# Designing a nanobody against flavodoxin

The target, flavodoxin from Negativicutes: MAAGCGTSEKKAEKPDAKPAVKTETATKKAEAASSPGGKKILVAYFSRTGEEYNVGVITKGNTAVVADAIADLTGADKFEIKTVKPYPQNYRETTDIAKKELQDNARPKIVGKPENLKDYDTVFLGYPIWWSDLPMAVYTFLESNDFNGKTIIPFCTSAGSYMTGKESRIADHAKGATVLNKGLGLPGRMSQEDPKAVKNEVEKWLKDIGY

The starting nanobody, numbered sequentially along its chain: EVQLVESGGGLVQPGGSLRLSCAASGRSVSLLILAWYRQAPGKGRELVAGITFNGRTDYADSVKGRFTISRDNAKNTLYLQMNSLRPEDTAVYYCVAKVPDPGSDISDDPSEYDYWGQGTLVTVSS

Co-folded model of the target and the binder:
């Protein structure tokens, strides 16, 4: 199961040990899908590199580390939400832009769309907490794609303690989706300081929510 | 420096309503993450509801649908409208605030809030 993103990859990752949990393994080998509908799982995430609070300059974003762990453990495909105009490497400049985008209710343009979104019935949606909200580019992603009939499962990274579960806000901007109210939130610095712990927390969470 | 003064507590019967107010000074409520916490006798402090500087709200499961947090930026005041009150809502209610930074959010950890009012008692009793 492999599906690293470009900056993150050095991770020679594990095999496809995705077991079928049923009694007999009539394991479907037709695909990576382990969703009830037999369709694939997508991890869509926004993540930043560059100077970051309390961890220095990072080359793999805190949320990307979590996204990779989810993909490794579930076999999901990944889609990174990237803005057409990149955020600066400087932390303060980025946070000032982010605050203004929030204040203006902006929708920064993003690069591309997930191919074959209709084939996914479950979408893990990942983002850092920016000014107590999702980054505005994540709203661009939600509003420019069709999530009708899909399950969205949020995960986030933050600089401090947080409440997870921006479910109603995500649901308002992803018409027709079911948003799971048991999302994951992790401290961003954990992604840099102890990525193995990130994978352990993700694994526990995935088991709790049935993946 | 932020100062918070709650008012509006009192005795009310089950099923009744009450509106708490929190007058803020020192900084505009539109620049703060604000919340209501409560502490029932013998219990720890727990988050009731929060509102971000950009107006996003969140609620504890136990009060969803019954309580509404709001603010009035012109009066620099935070409110909690409490409807369908129950005896288990009896507590001292605290208005709290923190100055947001880029990674902060409404939190259920009381240690994350730097400013606390003195509290106002709400008693729900027949």
């Amino acid at each position: 199961m492999a599906a690293g993103c470009g900056t993150s990859e050095k991770k020679a990752e594990k095999p496809d040990a995705k077991p079928a949990v049923k009694t007999e393994t009539a394991t479907k080998k037709a695909e990576a899908a382990s969703s009830p509908g037999g369709k694939k799982i997508l991890v869509a995430y926004f993540s930043r590199t560059g100077e970051e609070y309390n961890v220095g300059v990072i080359t793999k974003g805190n949320t990307a580390v979590v996204a990779d762990a989810i993909a490794d453990l579930t076999g999901a495909d990944k889609f990174e939400i990237k803005t057409v105009k990149p955020y600066p490497q400087n932390y303060r400049e980025t946070t000032d832009i982010a605050k203004k985008e929030l204040q203006d209710n902006a929708r920064p343009k993003i690069v591309g769309k997930p191919e074959n979104l209709k084939d996914y019935d479950t979408v893990f949606l990942g983002y850092p907490i920016w000014w107590s909200d999702l980054p505005m580019a994540v709203y661009t992603f939600l509003e420019s794609n069709d999530f009708n009939g899909k399950t969205i499962i949020p995960f986030c990274t933050s600089a401090g303690s947080y409440m997870t579960g921006k479910e109603s806000r995500i649901a308002d901007h992803a018409k027709g989706a079911t948003v799971l109210n048991k999302g994951l939130g992790l401290p961003g610095r954990m992604s840099q300081e102890d990525p193995k712990a990130v994978k352990n927390e993700v694994e526990k969470w995935l088991k709790d929510i049935g993946y | 420096e932020v100062q918070l003064v709650e008012s509006g507590g009192g005795l009310v019967q089950p099923g009744g309503s009450l509106r708490l107010s929190c007058a803020a000074s020192g900084r505009s409520v539109s620049l703060l993450i604000l919340a209501w916490y409560r502490q029932a006798p013998g219990k720890g402090r727990e988050l009731v509801a929060g509102i971000t500087f950009n107006g996003r709200t969140d609620y504890a499961d136990s009060v969803k649908g019954r309580f509404t947090i709001s603010r009035d930026n012109a009066k620099n005041t935070l409110y909690l409208q409490m409807n369908s009150l129950r005896p288990e809502d009896t507590a001292v209610y605290y208005c709290v605030a923190k100055v947001p930074d880029p990674g902060s959010d409404i939190s259920d950890d009381p240690s994350e809030y730097d400013y606390w009012g003195q509290g106002t008692l709400v008693t729900v009793s027949s």

Every structure and binding outcome here is a computational prediction rather than a measurement.

## The CDR2 and CDR3 loops

How would you describe the impact of D58M+D105F on binding? Negative, the prediction says. The binder's Asp58, in CDR2, has no steady partner, but its Asp105, in CDR3, rests against target Ser132 and forms a salt bridge with target Lys166. The mutant cannot be placed reliably on the target. Losing the charge pair is a plausible cause, though the two substitutions are not tested separately.

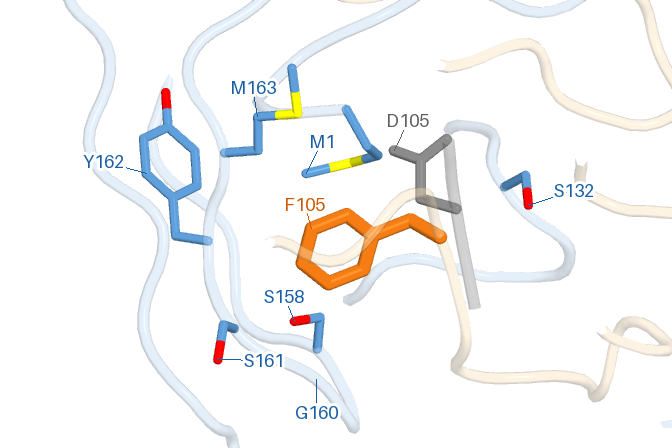
D105F near target Ser132, Ser158 and Ser161, with the old side chain gray, the new one orange and target residues blue. The close-ups each come from a single predicted structure, whose polar contacts are dashed; the text goes by what most predictions agree on, which may be fewer bonds.

How would F53Y change the binder's engagement with the target? It is predicted to weaken it, so the starting design stays. Phe53, in CDR2, lies against target Leu102 and Trp131, whereas tyrosine yields no trustworthy bound structure. The added hydroxyl may be hard to accommodate at the tip of a ring beside these hydrophobic residues.

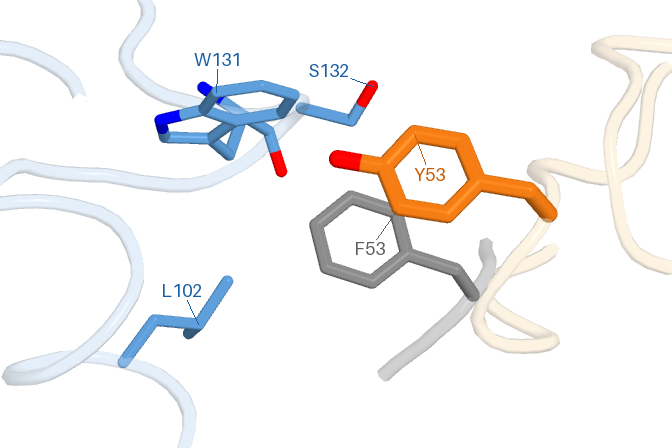
F53Y beside target Leu102, Trp131 and Ser132.

Is E112D likely to hurt the interaction? No, it is expected to stay about the same. The binder's Glu112, in CDR3, only grazes target Gly160 and Ser161. The shorter aspartate keeps the charge and still brushes Ser161, so little seems to be at stake.

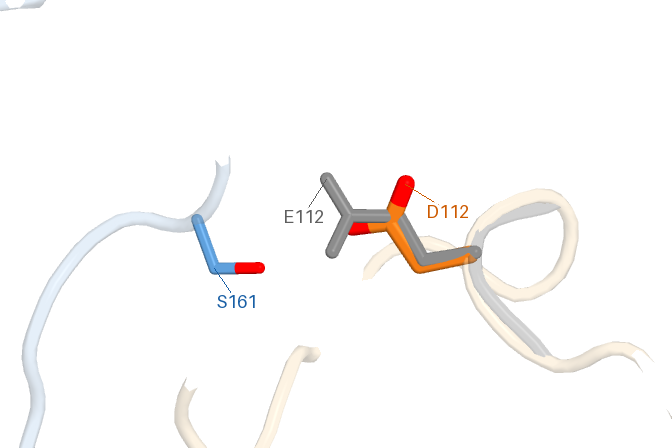
E112D near target Ser161, with the old binder overlaid on the new pose.

Would you expect P102F to loosen the binder's hold? No, the predicted hold tightens, and this becomes the best design so far. Pro102, in CDR3, touches target Thr95 and Trp131 and shares a backbone hydrogen bond with Trp131. Phenylalanine keeps all of this and also reaches target Tyr91, Thr94, Ala98 and Trp130. Its ring probably fills nonpolar space between the target's helix and tryptophan-bearing loop. The binder also shifts, bringing its Asp58 against target Gly165 and its Asp105 against target Ile129.

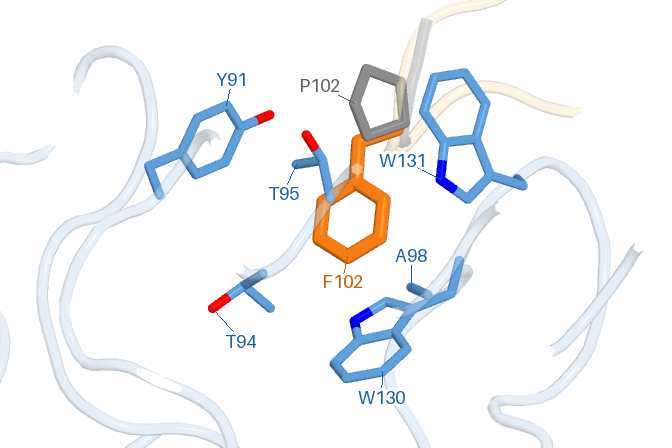
P102F among target Tyr91, Thr94, Thr95, Ala98, Trp130 and Trp131.

With Phe102 carried forward, is F53S+D101K better, worse or a tie? A predicted tie, and it is not kept. Serine gives up Phe53's contacts with target Leu102 and Trp131, while CDR3 position 101 skims Trp131 with either charge. As the binder moves, its Leu47 and Asp58 meet target Met163, and its Glu112 meets target Gly160. These gains may offset the missing ring.

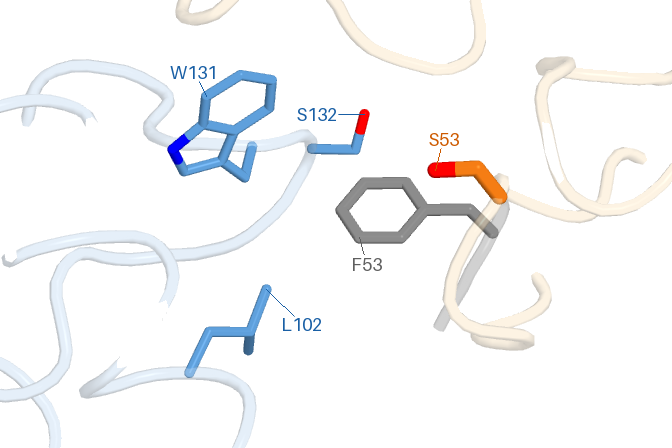
F53S beside target Leu102, Trp131 and Ser132.

## Around the target's helix and tryptophan loop

What impact would F102Q have on binding? A strongly negative one, by the prediction. The binder gives up the ring nestled between the target's helix and tryptophans, and no dependable pose emerges. Glutamine's amide probably pays to shed water here without replacing the hydrophobic packing.

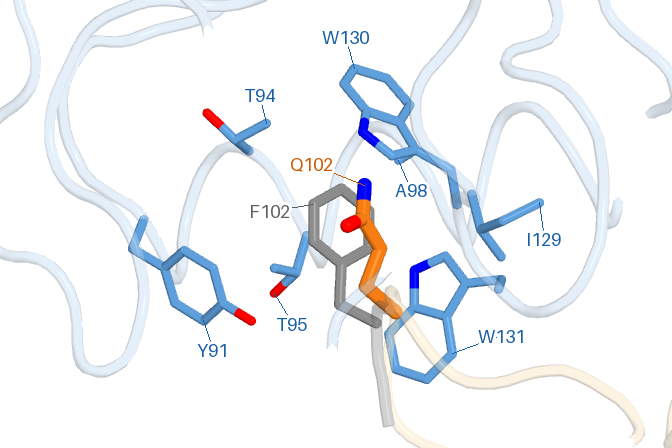
F102Q with target Tyr91, Thr95, Trp130 and Trp131.

How would D58S+F102N alter engagement? Predicted engagement weakens greatly. In the best design so far, Asp58 hydrogen-bonds to target Thr164 and lies against it and Gly165, while Phe102 occupies the pocket by target Trp130 and Trp131. The mutant has no convincing bound arrangement. Given the glutamine result, the small, polar Asn102 is the likelier cause, but Ser58 may contribute.

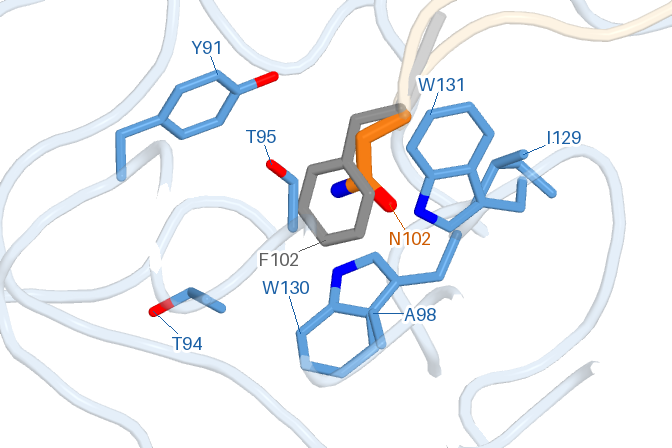
F102N with target Tyr91, Thr95, Trp130 and Trp131.

Could G103F hurt the interaction? No, the modelled interaction stays about level, and glycine is retained. The binder's Gly103, in CDR3, makes a backbone hydrogen bond with target Ala159. Phenylalanine preserves it in a shifted pose and adds packing against target Tyr91, Ser158 and Ala159. The contacts do not explain why this brings no gain.

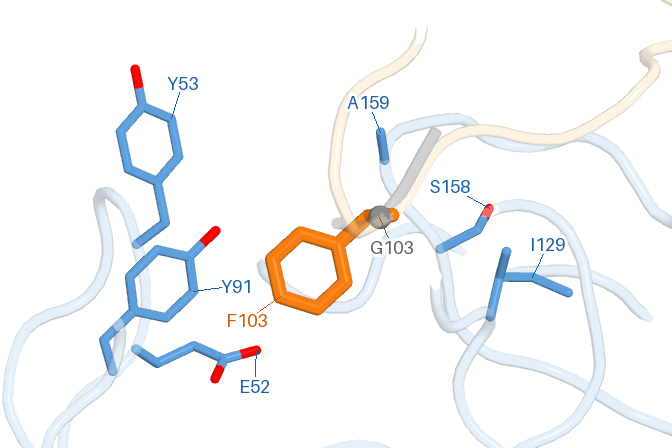
G103F near target Glu52, Tyr91, Ser158 and Ala159.

Would D101E loosen the hold? No, the computed hold is essentially unchanged. Either acid at binder position 101 makes only glancing contact with target Trp131, so the extra length finds no new partner. The pose adjusts and the binder's Asp105 leaves target Ile129, at no apparent cost.

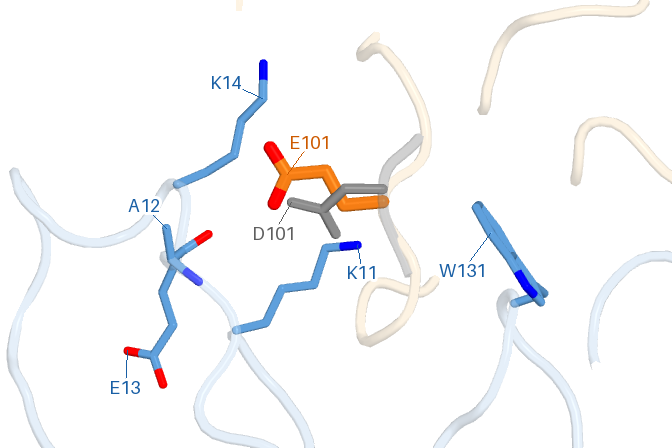
D101E with target Trp131 and Lys11 through Lys14, the old binder overlaid on the new pose.

Would you call S107T better, worse or a tie? The prediction is a tie. Ser107, in CDR3, brushes target Ser161, and after a shift threonine brushes target Tyr162 and Thr164. One small hydroxyl side chain replaces another, with only marginal contact either way.

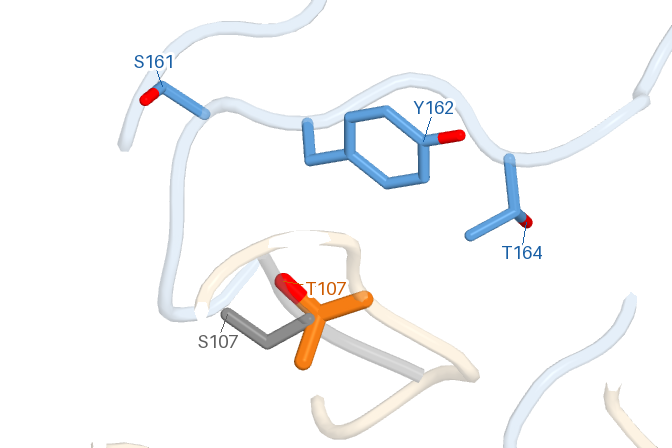
S107T near target Ser161, Tyr162 and Thr164.

How would you rate the effect of D101M on binding? Negligible, as modelled. The pose moves, but methionine only skims target Trp131, as aspartate does. Acidic, basic and hydrophobic residues have now all appeared at binder position 101 in comparable designs, suggesting that this side chain contributes little.

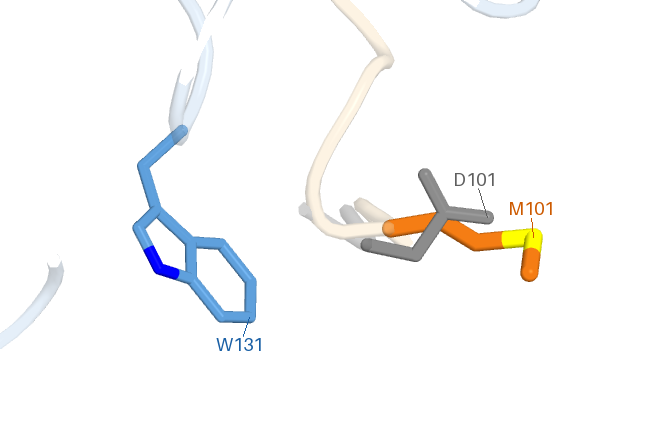
D101M beside target Trp131.

What would D58A+E112D do to engagement? It is predicted to leave it much as it is. In a shifted pose, the binder's Ala58 still touches target Thr164 but loses the hydrogen bond to it and the contact with Gly165. Its Asp112 again grazes target Ser161. Since E112D alone is neutral in the starting design, Asp58's hydrogen bond appears dispensable at this stage.

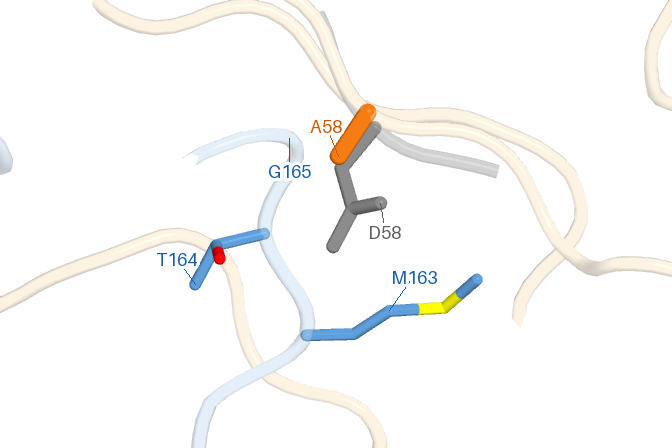
D58A near target Met163, Thr164 and Gly165.

Is F102K likely to harm the interaction? Yes, the prediction worsens. Lysine keeps the backbone bond to target Trp131 and most of the ring's neighbors, but loses target Ala98. Its charge pairs with target Glu52 while also sitting near the like charge of target Arg48. As the binder shifts, its Phe53 meets target Lys99, its Pro100 meets Trp131, and its Asp58 leaves target Gly165. Lysine's hydrocarbon stem and salt bridge may partly stand in for the ring, explaining a milder setback than with glutamine.

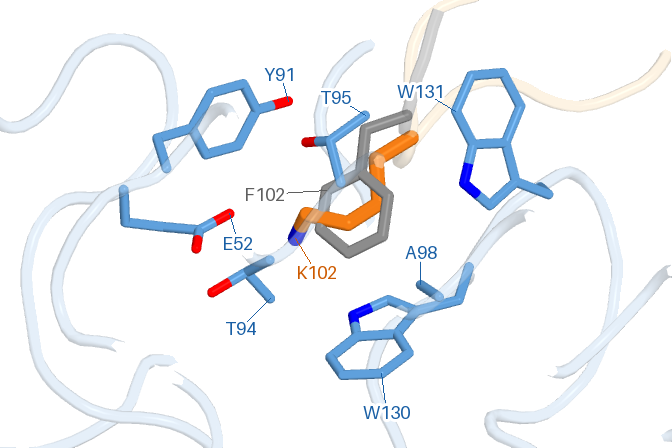
F102K among target Glu52, Tyr91, Thr95, Trp130 and Trp131.

Would you expect F102L+I106L to loosen the hold? No, the predicted hold is about equal, and the P102F mutant remains the best design so far. Leu102 retains target Tyr91, Thr95, Trp130 and Trp131, including the backbone bond, but misses Thr94 and Ala98. CDR3 position 106 stays at the fringe near target Ser161. The binder resettles, with its Pro100 gaining Trp131 and its Asp58 losing target Gly165. Nonpolar bulk may matter more than aromaticity at 102, although leucine is not tested alone.

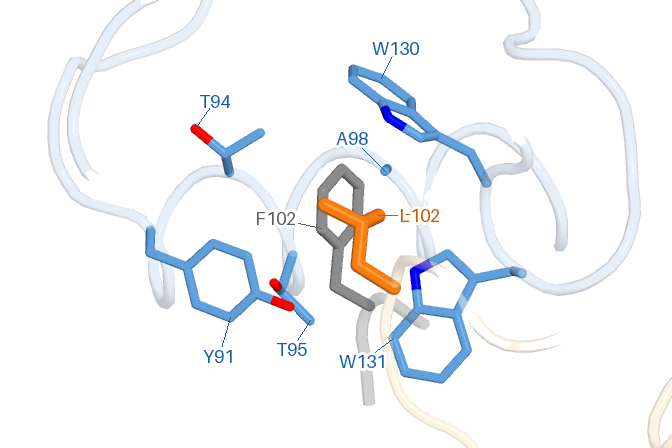
F102L among target Tyr91, Thr95, Trp130 and Trp131.

## Around target Ser132 and the neighboring loops

Is I33N+T52N better, worse or a tie? Better, by the prediction, and both substitutions are carried forward. In CDR1, Ile33 hardly reaches target Ser132, whereas Asn33 hydrogen-bonds to it. In CDR2, Asn52 keeps threonine's packing against that serine and adds a hydrogen bond to its backbone.

The pose shifts so that the binder's Phe53 also meets Ser132 and its Asn54 bonds to the backbone of target Trp131 and Ser132. In exchange, its Arg56 loses a bond to the Ser132 backbone and its Asp105 leaves target Ile129. Amides, which both donate and accept hydrogen bonds, seem to suit this polar spot, but neither substitution can be credited alone.

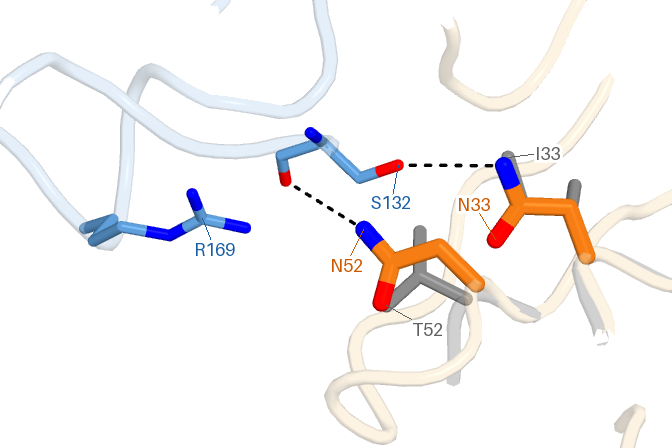
I33N+T52N near target Ser132 and Arg169, with the old binder overlaid on the new pose.

How would you describe the impact of G103F on this design? Positive, as computed, and it becomes the best design so far. Here the binder's Gly103 only grazes target Ile129, Ser158 and Ala159. Phenylalanine restores the backbone bond to Ala159 and presses against target Glu52, Tyr91, Ser158 and Ala159.

The repositioned binder loses its Asn54 bond to target Ser132 but gains salt bridges from Asp58 to target Lys166, framework Lys64 to target Glu167, and Asp105 to target Arg169. The contrast with the earlier tie suggests that this ring's value depends on the pose set by the rest of the binder.

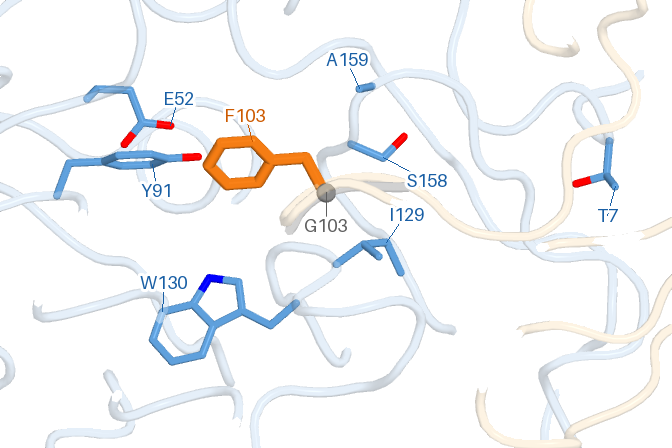
G103F among target Glu52, Tyr91, Ile129, Ser158 and Ala159.

How would D105P change engagement? It is predicted to weaken it severely. The binder's Asp105 now lies against target Ser132 and Lys166 and forms salt bridges with Lys166 and Arg169. With proline, no reliable complex is found. The lost negative charge probably matters, as with D58M+D105F, and proline may also distort CDR3.

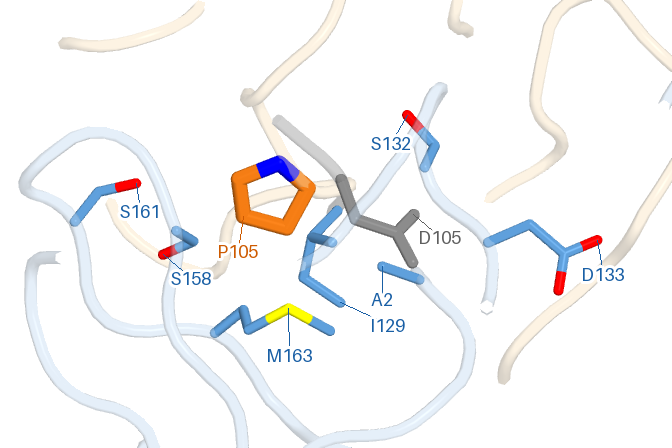
D105P near target Ile129, Ser132, Asp133 and Met163.

Is S107H likely to hurt the interaction? Yes, the predicted damage is large. The binder's Ser107 lightly touches target Ser161 and Tyr162. Histidine sits against Tyr162 and the target's N-terminal Met1, and the salt bridge from binder Lys64 to target Glu167 disappears. Since threonine is tolerated in an earlier design, the larger ring may disturb the fit, though the contacts do not fully explain so large a drop.

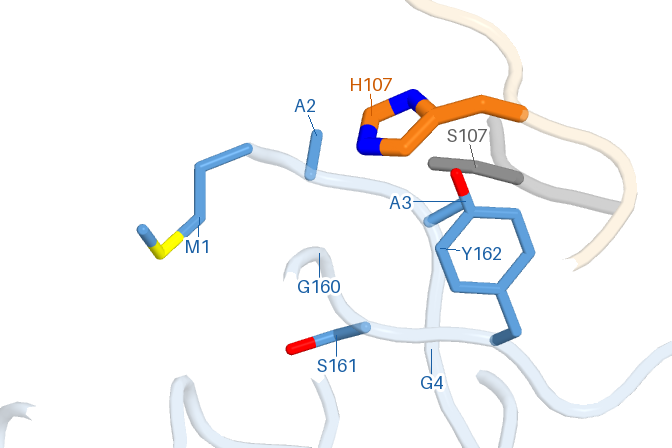
S107H near target Met1, Gly160, Ser161 and Tyr162.

## The interface as a whole

The best design overall carries I33N+T52N+P102F+G103F and is predicted to bind far better than the start, with a confidently modelled interface.

Its sequence: EVQLVESGGGLVQPGGSLRLSCAASGRSVSLLNLAWYRQAPGKGRELVAGINFNGRTDYADSVKGRFTISRDNAKNTLYLQMNSLRPEDTAVYYCVAKVPDFFSDISDDPSEYDYWGQGTLVTVSS

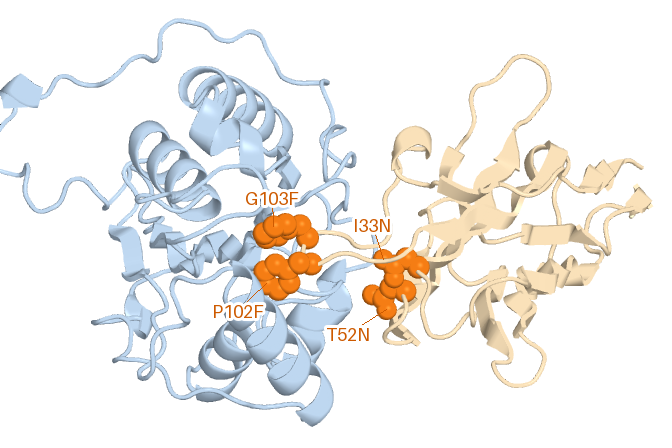
The whole final complex, with the target pale blue, the binder pale orange and side chains that differ from the start as orange spheres.

What does this flavodoxin want from a binder? The predictions favor a bulky hydrophobic side chain at binder position 102, against target Tyr91, Thr95, Ala98, Trp130 and Trp131. Phenylalanine serves, and leucine may too. Another phenylalanine at 103 helps once the asparagines at 33 and 52 are hydrogen-bonding to target Ser132. Binder Phe53 and Asn54 engage that same loop, while the backbone of binder residues 102, 103 and 104 bonds to target Trp131, Ala159 and Ser132, respectively.

They also favor matching charges nearby, above all an aspartate at binder position 105 facing target Lys166 and Arg169. Binder Arg56, Asp58 and Lys64 pair with target Asp133, Lys166 and Glu167, respectively. Binder positions 101 and 112 appear indifferent to the changes tried. The predictions argue against polar or charged residues at 102, tyrosine at 53, histidine in place of a small side chain at 107, and giving up the acid at 105.